# An antibody Fv against a biotin/lipoyl-containing protein, mutation by mutation

The target is a biotin/lipoyl-containing protein from Pseudonocardia.

Target sequence: MAELVVPRLGVSVTTVTIVEWLAEDGASVLAGDPVLTVATDKTEVEIEAVADGVLRHGAEPESDHPVGAVIGAID

Starting antibody, heavy and light variable domains, each numbered sequentially: VH: QVQLLESGAVLARPGTSVKISCKASGFTNFTNSIHWVKQRPGQGLEWIGGNINHKGRIMYDPKFQGRVTITADTSTSTVFMELSSLRSEDTAVYYCARLHLGYLLYWGQGTLVTVSS VL: DIQMTQSPSSLSASVGDRVTITCKASQDIEDDLSWYQQKPEKAPKSLIYYADSLEDGVPSRFSGSGSGTDYTLTISSLQPEDFATYYCLQYDSSLYTFGGGTKVEIK

Modelled complex:
């Protein structure tokens, strides 16, 4: 029911690259769980689940996405 | 919700070591992004060290390099900080804090370490 | 190592005053700067991240601004609960650095 989006990571970051999912597609997660690693031009950052529920992957590793893009969901 | 619970206050003698803990709860799995912060009585916050993510190496402020070791036990969702060769300047409150998108959002309650003869 | 110079180290103000606190970094930190409030015997509380983004639940009288090396925390109308010590933190590099702190005291 909640969308996972590429969060704002700083004024100079406009896109990120998907590095890896830290939880399986279909896994149960809690709000605050790290679920995805993304890369910027400077570092890697862990994206956290925004809600409790079932994780759905919405992006493949090595793909690029702008800030605000939907990259997954929590049902 | 994310909660960080630190171990209790410690009274230690100069020249010894102390190891304090930070237990994380509110996660289904443990991925360690716990940093440690020192605050001497009446003084400001000093960053000690931590890692960027569960795969990253641990970085230490050069002032603490060689005396501080940060370790983790993922089976118990607990991170430890060990400080060796204690001296009076090490009397402080030690906070653990967890990263959120690169900055320190979640904080433990602090552990007072008192070094006295 | 990135040095953070926070000023002033302390200030006295009255309820309703506008308060401005600054942090200067020794190099461009690309808005990777957060602001914290700390009350006596309490852990720090995050107020602002990415230089200008308010944490959930933080009153709108708090604002952050700046870019590059110069950053500012502003409290537009000081309230009794705002008397505390404030810190900036740069997190642009893998070695994090706090500013020295600003104690805001009642006049």
């Amino acid at each position: 029911m909640a969308e996972l989006v590429v969060p704002r990571l700083g004024v100079s970051v406009t896109t990120v690259t998907i590095v890896e999912w830290l939880a399986e597609d279909g896994a149960s997660v809690l709000a605050g769980d790290p679920v995805l690693t993304v890369a910027t031009d400077k570092t890697e950052v862990e994206i956290e689940a925004v809600a409790d529920g079932v994780l759905r992957h919405g992006a493949e590793p090595e793909s690029d996405h702008p800030v605000g893009a939907v990259i997954g969901a929590i049902d | 919700q994310v909660q960080l619970l630190e171990s209790g206050a410690v009274l230690a003698r100069p020249g010894t070591s102390v190891k304090i803990s930070c237990k994380a709860s509110g996660f289904t799995n443990f991925t360690n992004s716990i940093h440690w912060v020192k605050q001497r009585p009446g003084q400001g916050l000093e960053w000690i060290g931590g890692n960027i993510n569960h795969k990253g190496r641990i970085m230490y402020d050069p002032k603490f390099q060689g005396r501080v070791t940060i370790t983790a036990d993922t089976s118990t969702s607990t991170v430890f900080m060990e400080l060796s060769s204690l001296r009076s300047e090490d009397t402080a409150v030690y906070y653990c804090a967890r990263l959120h998108l690169g900055y320190l959002l979640y904080w433990g309650q602090g552990t007072l370490v008192t070094v006295s003869s | 190592d990135i040095q953070m110079t926070q000023s002033p180290s302390s200030l006295s103000a009255s309820v309703g005053d506008r308060v401005t606190i600054t942090c200067k970094a020794s190099q461009d930190i690309e808005d990777d700067l957060s602001w914290y409030q700390q009350k006596p015997e309490k852990a720090p509380k995050s107020l602002i991240y990415y230089a200008d983004s308010l944490e959930d639940g933080v009153p709108s009288r708090f604002s952050g601004s700046g870019s590059g090396t110069d950053y500012t925390l502003t409290i537009s109308s000081l309230q009794p609960e705002d008397f505390a010590t404030y810190y900036c933190l740069q997190y642009d590099s893998s070695l994090y650095t706090f500013g020295g702190g600003t104690k805001v005291e009642i006049k």

The structures and the binding outcomes below are all computed from models; none has been measured.

## 1. Heavy L99V/L101K and light D31S

Against the template, here the starting design, heavy L99V/L101K with light D31S is predicted to leave the binder a far poorer binder. In CDR-H3, heavy Leu101 packs on target Pro7, Leu9 and Val45, while Leu99 only grazes Glu48. Light Asp31, in CDR-L1, packs on target Val11. The variant yields no trustworthy pose, so its new contacts are unknown. A likely factor is Lys101, which puts a charge where a greasy side chain sat. The template stays as it is.

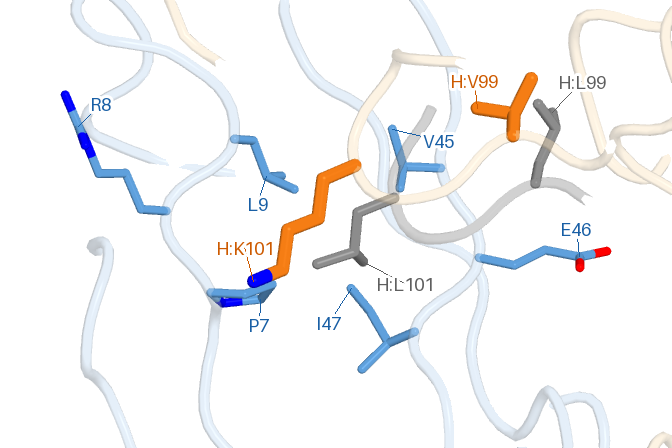
Heavy L99V/L101K near target Pro7, Leu9 and Val45, with the old side chains gray, the new ones orange and the target blue. Each close-up shows one of several predicted models, with close polar atoms joined by dashes; the text follows the consensus of the predictions, so the two can differ.

## 2. Heavy N32R/S33F/L104F

Due to heavy N32R/S33F/L104F, the predicted interaction is reinforced. In CDR-H1, Asn32 has no steady contact and Ser33 only brushes target Glu46. Arg32 now forms a salt bridge with target Glu20, and Phe33 packs on Glu44 and Glu46. Position 104, in CDR-H3, touches nothing steadily before or after. The pose shifts: heavy Thr28 loses its contacts with target Leu30 and Asp33, while Phe30 gains Pro34, Asn53 gains Glu44 and His54 gains Val19. Opposite charges probably help at Arg32, though the three mutations are not separated. All three enter the template.

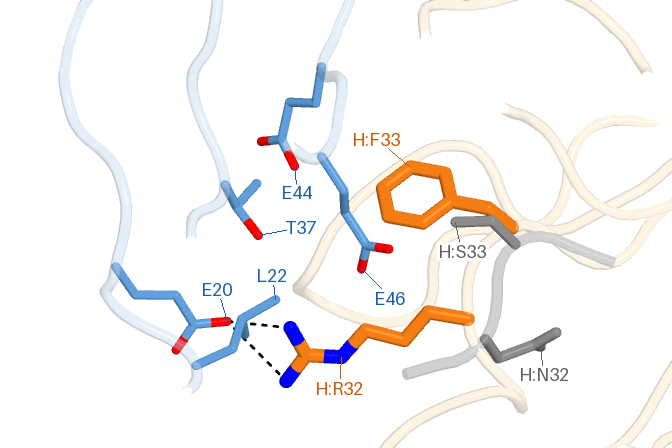
Heavy N32R/S33F near target Glu20, Glu44 and Glu46, with the old binder laid onto the new pose.

## 3. Heavy F33L/N53Q/Y106G

In the heavy F33L/N53Q/Y106G variant, the predicted interaction with the target is greatly weakened. In the template, Phe33 packs on target Glu44 and Glu46, Asn53 of CDR-H2 packs on Glu44, and Tyr106 of CDR-H3 hydrogen-bonds to Glu48. The model cannot place the variant reliably. Glycine has no side chain to replace Tyr106's hydrogen bond, which may be part of the reason. None of the three is kept.

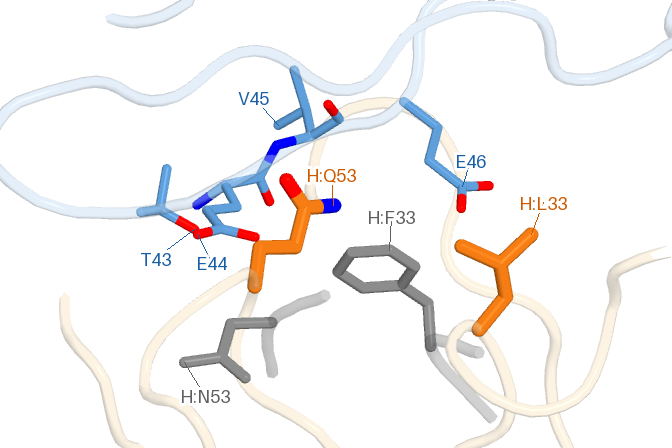
Heavy F33L/N53Q near target Glu44 and Glu46, with the variant laid onto the earlier design's pose.

## 4. Heavy H54D/L101Y

Once the heavy H54D/L101Y variant is adopted, the binder is predicted to bind the target much more loosely. His54, in CDR-H2, packs on target Val19, Glu20 and Glu44, and hydrogen-bonds to Glu44 through both side chain and backbone. Leu101 packs on Pro7. No dependable pose emerges for the pair. Asp54 would bring a negative charge towards target glutamates, so repulsion is a plausible cause. The template is unchanged.

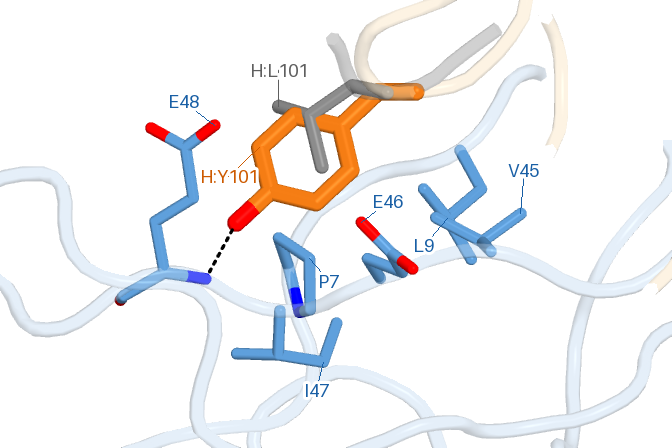
Heavy L101Y near target Pro7, Leu9 and Glu48.

## 5. Heavy F27I/H54F and light E30L

Against the template, heavy F27I/H54F with light E30L is predicted to leave the binder a far poorer binder. Heavy Phe27, in CDR-H1, packs on target Asp33, and His54 holds Glu44 as before. Light Glu30, in CDR-L1, is busier still: it packs on target Gly10, Val11 and Ser12, hydrogen-bonds to Val11 and Ser12, and forms a salt bridge with Lys42. The variant's pose is too uncertain to read. Phe54 and Leu30 have no polar side-chain groups to replace those contacts, a likely handicap. The template carries on without them.

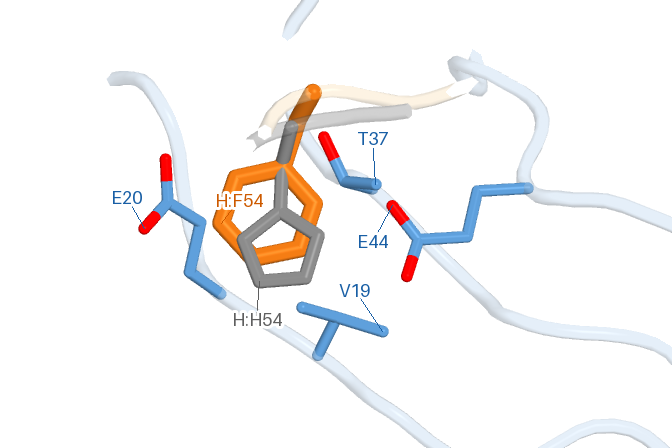
Heavy H54F near target Val19, Glu20 and Glu44.

## 6. Light E30Y

Due to light E30Y, the predicted interaction is undermined. This mutation stands alone, so the effect belongs to position 30. Glu30's packing, hydrogen bonds and salt bridge with target Lys42 all disappear, and Tyr30 merely skims Val11 and Lys42. Tyrosine is bulkier and lacks the negative charge that suits Lys42, which probably explains the loss. Glu30 remains in the template.

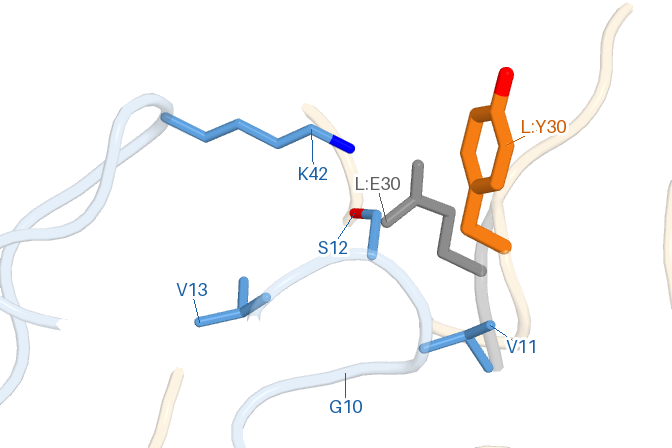
Light E30Y near target Val11, Ser12 and Lys42.

## 7. Heavy N53D and light D31N

In the variant with heavy N53D and light D31N, the predicted interaction with the target is strengthened. Heavy Asp53 still packs on target Glu44, despite the like charges, and light Asn31 still packs on Val11. Nearby, light Asp32 gains a hydrogen bond to the backbone of target Gly10. That contact may contribute, but little else explains the gain, and the two mutations are not tested apart. Both join the template.

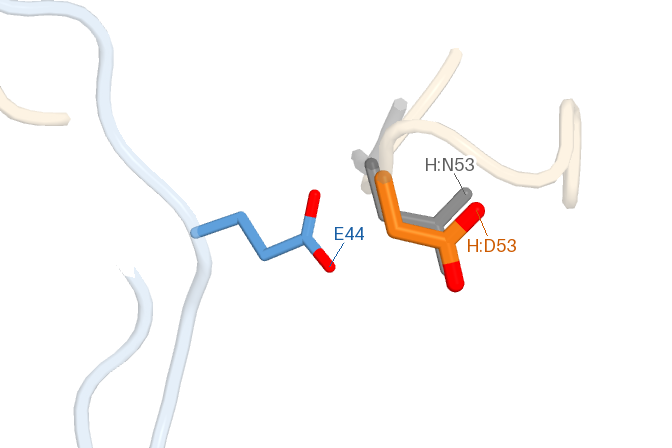
Heavy N53D near target Glu44.

## 8. Heavy F27I/L101R and light S53E

Once the variant with heavy F27I/L101R and light S53E is adopted, the binder is predicted to bind the target more loosely. Yet heavy Arg101 keeps Pro7, adds Leu9 and forms a salt bridge with target Glu48, while light Glu53, in CDR-L2, replaces Ser53's hydrogen bond to Arg8 with a salt bridge. Heavy Ile27 trades Leu30 and Asp33 for Pro34. Elsewhere, heavy Tyr106 loses its hydrogen bond to Glu48, and light Glu30 loses some contacts with Gly10 and Val11. The new charge pairs perhaps cost more than they return. The template does not change.

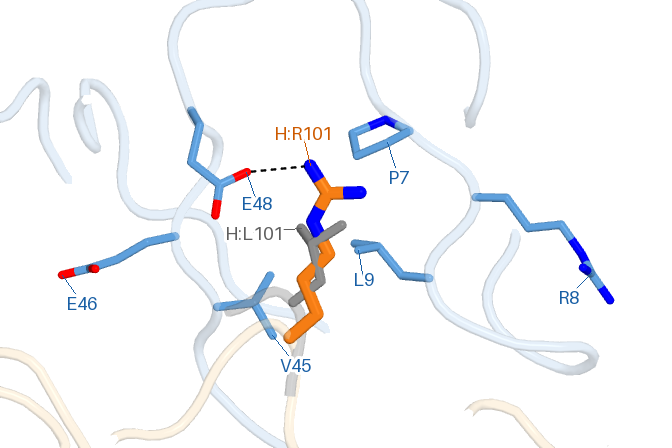
Heavy L101R near target Pro7, Leu9 and Glu48.

## 9. Heavy H54Y and light Y50F

Against the template, heavy H54Y with light Y50F is predicted to leave the binder a far poorer binder. Heavy Tyr54 still packs on target Val19 and Glu44 and keeps the backbone hydrogen bond to Glu44, but the side-chain hydrogen bond is gone. Light Phe50, in CDR-L2, keeps Arg8 and Gly10 and adds Leu9; heavy Phe33 also gains Thr37. The lost polar contact at 54 may matter, though it hardly accounts for so large a drop. Neither mutation is retained.

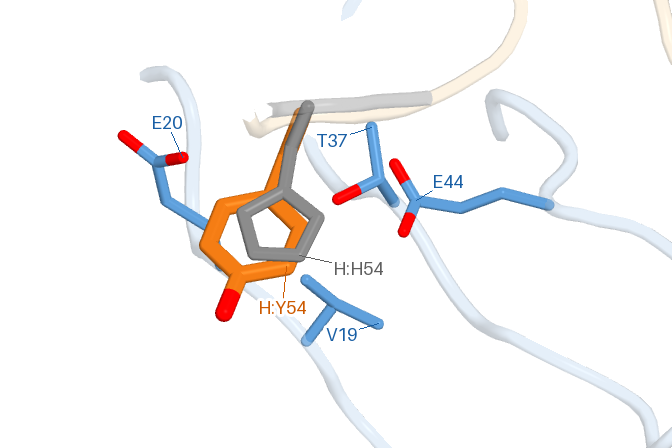
Heavy H54Y near target Val19 and Glu44.

## 10. Heavy G102L

Due to heavy G102L, the predicted interaction is undermined. Gly102, in CDR-H3, only grazes target Val45, whereas Leu102 packs on both Leu9 and Val45. Meanwhile, heavy Phe27 loses Asp33, and light Glu30 loses its packing on Ser12 and a hydrogen bond to the Val11 backbone. The larger side chain possibly disturbs contacts elsewhere. Gly102 stays in the template.

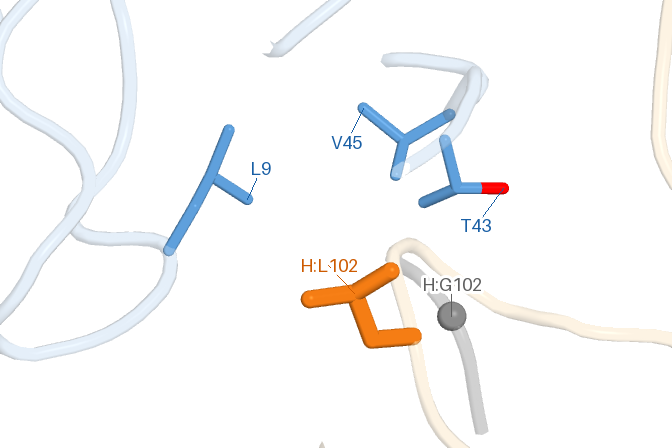
Heavy G102L near target Leu9 and Val45.

## 11. Heavy L99F and light E30D

In the variant with heavy L99F and light E30D, the predicted interaction with the target is greatly weakened. Heavy Leu99 has no steady contact to lose, while light Glu30 holds its full set around Val11, Ser12 and Lys42. The pose is unreliable, so the contacts cannot say which mutation is at fault. The template is left alone.

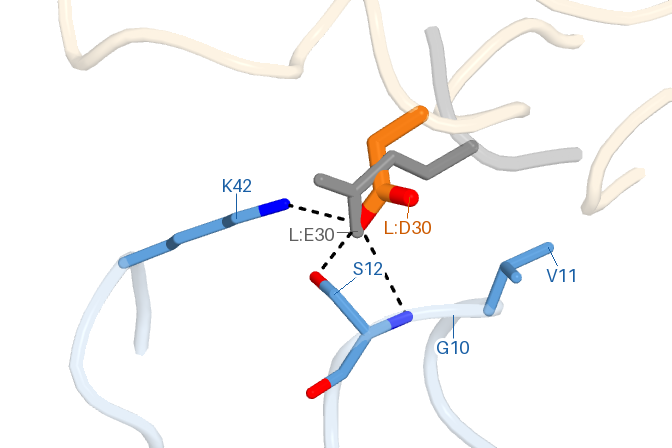
Light E30D near target Val11, Ser12 and Lys42.

## 12. Heavy F33P/R98M and light E30F

Once the variant with heavy F33P/R98M and light E30F is adopted, the binder is predicted to bind the target much more loosely. Heavy Phe33 packs on target Glu44 and Glu46, Arg98 of CDR-H3 forms a salt bridge with Glu46, and light Glu30 forms one with Lys42. The variant has no pose worth interpreting. Met98 and Phe30 are uncharged and cannot form either salt bridge, a probable part of the loss. All three are dropped.

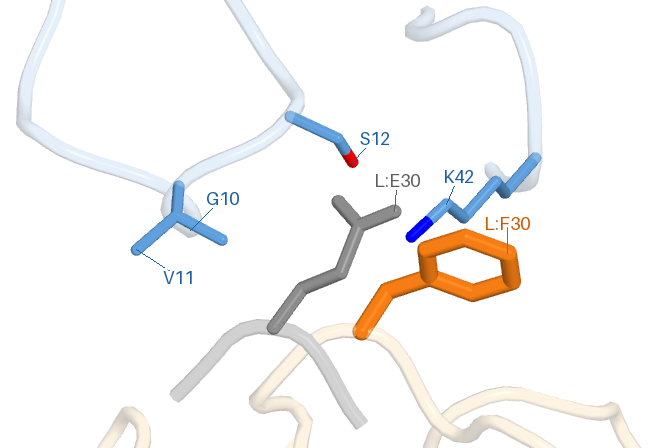
Light E30F near target Val11, Ser12 and Lys42.

## 13. Light E30D

Against the template, light E30D alone is predicted to leave the binder a better binder. Asp30 reproduces every contact of Glu30: packing on target Gly10, Val11 and Ser12, the hydrogen bonds to Val11 and Ser12, and the salt bridge with Lys42. Heavy Leu101 also gains packing on Leu9. Retaining the negative charge fits the preserved contacts, but they do not really explain the improvement. Asp30 enters the template.

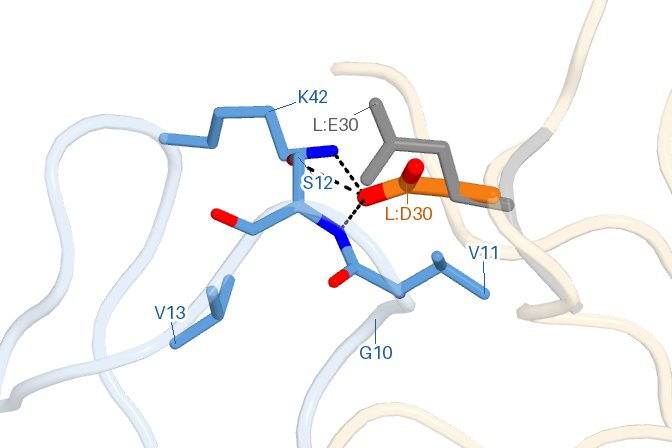
Light E30D near target Val11, Ser12 and Lys42.

## 14. Heavy F33Y/G102Y and light D30Y

Due to heavy F33Y/G102Y and light D30Y, the predicted interaction is severely undermined. Heavy Tyr33 keeps its packing and adds a hydrogen bond to target Glu44; Tyr102 packs on Leu9, Thr43 and Val45 and hydrogen-bonds to Thr40. Light Tyr30, however, keeps only Val11, although light Asp32 picks up a salt bridge with Lys42. Heavy His100 loses Glu48, and Leu101 loses Pro7. Losing the charge at light 30 is a likely contributor. The template stands.

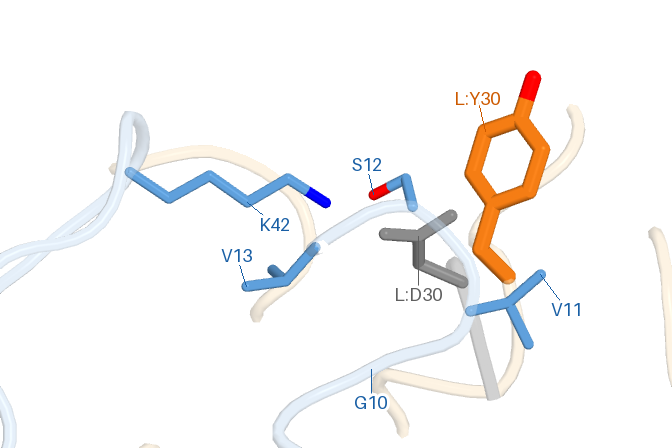
Light D30Y near target Val11, Ser12 and Lys42.

## 15. Heavy L101Y/Y106K

In the heavy L101Y/Y106K variant, the predicted interaction with the target is weakened. Tyr101 keeps Pro7 and Leu9, adds Ile47 and hydrogen-bonds to the backbone of Glu48. Lys106 has no steady contact, whereas Tyr106 packs on and hydrogen-bonds to Glu48. Lysine's opposite charge evidently does not secure Glu48 in this model, and losing the aromatic ring may be what hurts. Both positions revert.

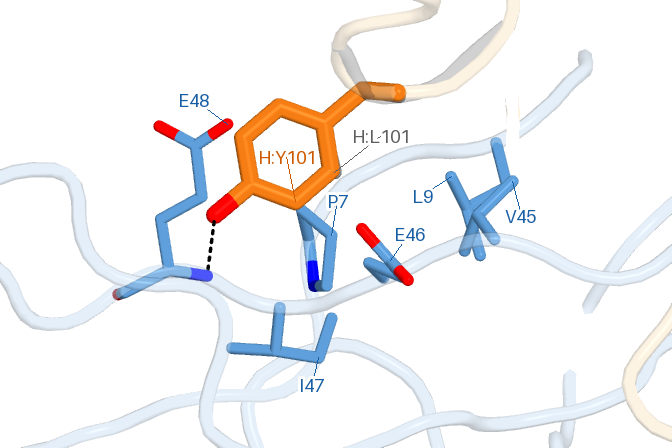
Heavy L101Y near target Pro7, Leu9, Ile47 and Glu48.

## 16. Light Y50E

Once the light Y50E variant is adopted, the binder is predicted to bind the target more loosely. Tyr50 packs on target Arg8 and Gly10; Glu50 barely reaches Arg8, Leu9 and Gly10, even though its charge is opposite to arginine's. Heavy Leu101 gains Val45. The loss of a broad aromatic surface is the likeliest reason. Tyr50 remains.

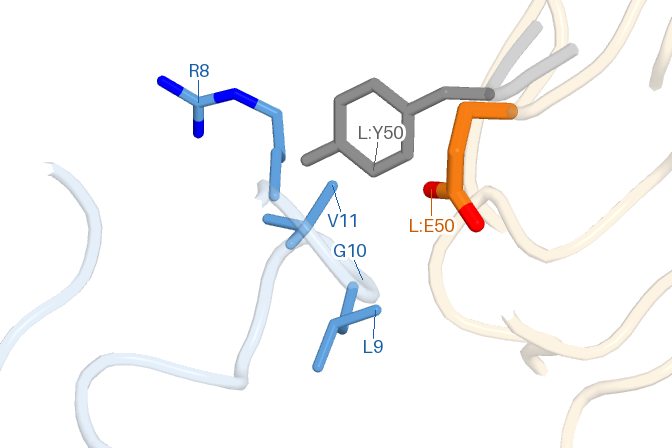
Light Y50E near target Arg8, Leu9 and Gly10.

## 17. Heavy T28I/Y106N

Against the template, heavy T28I/Y106N is predicted to leave the binder a far poorer binder. Thr28 only grazes target Asp33, and Ile28 has no steady contact. Asn106 loses both the packing and the hydrogen bond to Glu48. Heavy Leu101 also leaves Pro7 and Leu9, and light Asp30 loses its backbone hydrogen bond with Val11, outweighing small gains by light Asp32 and Tyr50. Asparagine is probably too small to replace tyrosine here. The template persists.

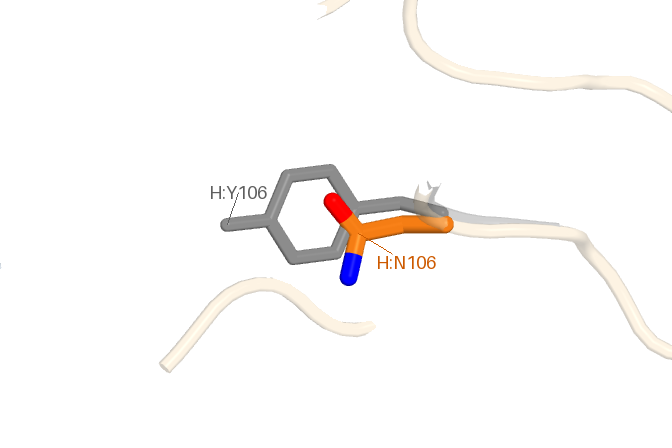
Heavy Y106N, with the old binder laid onto the new pose and no target residue close enough to be drawn.

## 18. Heavy G26N

Due to heavy G26N, the predicted interaction is essentially undisturbed. In CDR-H1, Gly26 and Asn26 alike just graze target Asp33. Light Tyr50 gains packing on Leu9 and a hydrogen bond to its backbone, with no clear benefit. A position this peripheral probably has little influence. The mutation is not carried forward.

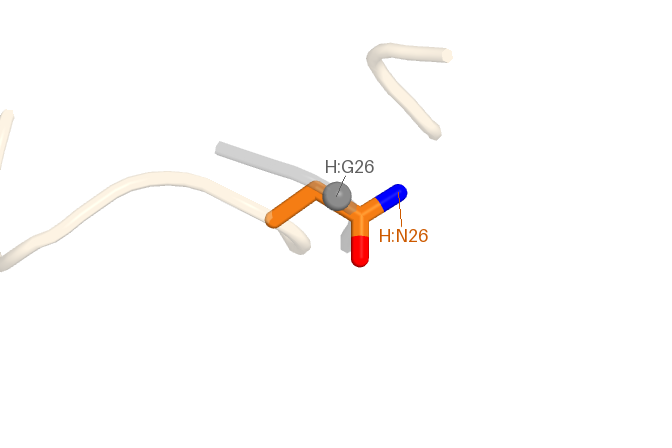
Heavy G26N, with no target residue close enough to be drawn.

## The final design

The overall best is the template from step 13, carrying heavy N32R/S33F/N53D/L104F and light E30D/D31N. It is predicted to bind far better than the starting design.

Final antibody, heavy and light variable domains: VH: QVQLLESGAVLARPGTSVKISCKASGFTNFTRFIHWVKQRPGQGLEWIGGNIDHKGRIMYDPKFQGRVTITADTSTSTVFMELSSLRSEDTAVYYCARLHLGYFLYWGQGTLVTVSS VL: DIQMTQSPSSLSASVGDRVTITCKASQDIDNDLSWYQQKPEKAPKSLIYYADSLEDGVPSRFSGSGSGTDYTLTISSLQPEDFATYYCLQYDSSLYTFGGGTKVEIK

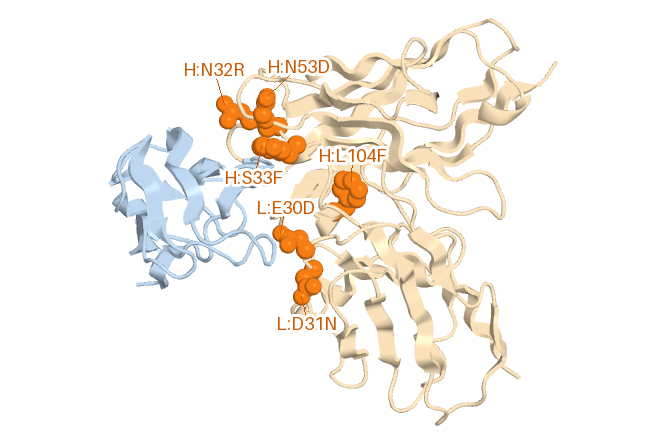
The whole final complex, with the target pale blue, the binder pale orange and the side chains that differ from the start shown as orange spheres.

## What this target wants from a binder

The predictions favor a short acidic side chain at light 30, facing target Val11, Ser12 and Lys42. Asp does better than Glu, and Tyr alone does worse; Leu and Phe fail only in combinations. Light 50 favors an aromatic residue against Arg8 and Gly10: Glu is worse, while Phe remains unresolved.

On the heavy chain, the glutamate-rich face of the target appears to suit Arg32, Arg98 and a packed Phe33. His54 is best left alone, since Asp, Phe and Tyr all accompany large predicted losses. Tyr106 likewise looks valuable against Glu48, and Leu101 against Pro7 and Leu9; their replacements always do worse, but always alongside other mutations. Asp53 is tolerated near Glu44, without a clear reason.

What to avoid is bulk at heavy 102, where Leu alone is harmful, and trusting added contacts by themselves: several variants gain packing or salt bridges and are still predicted to bind less well.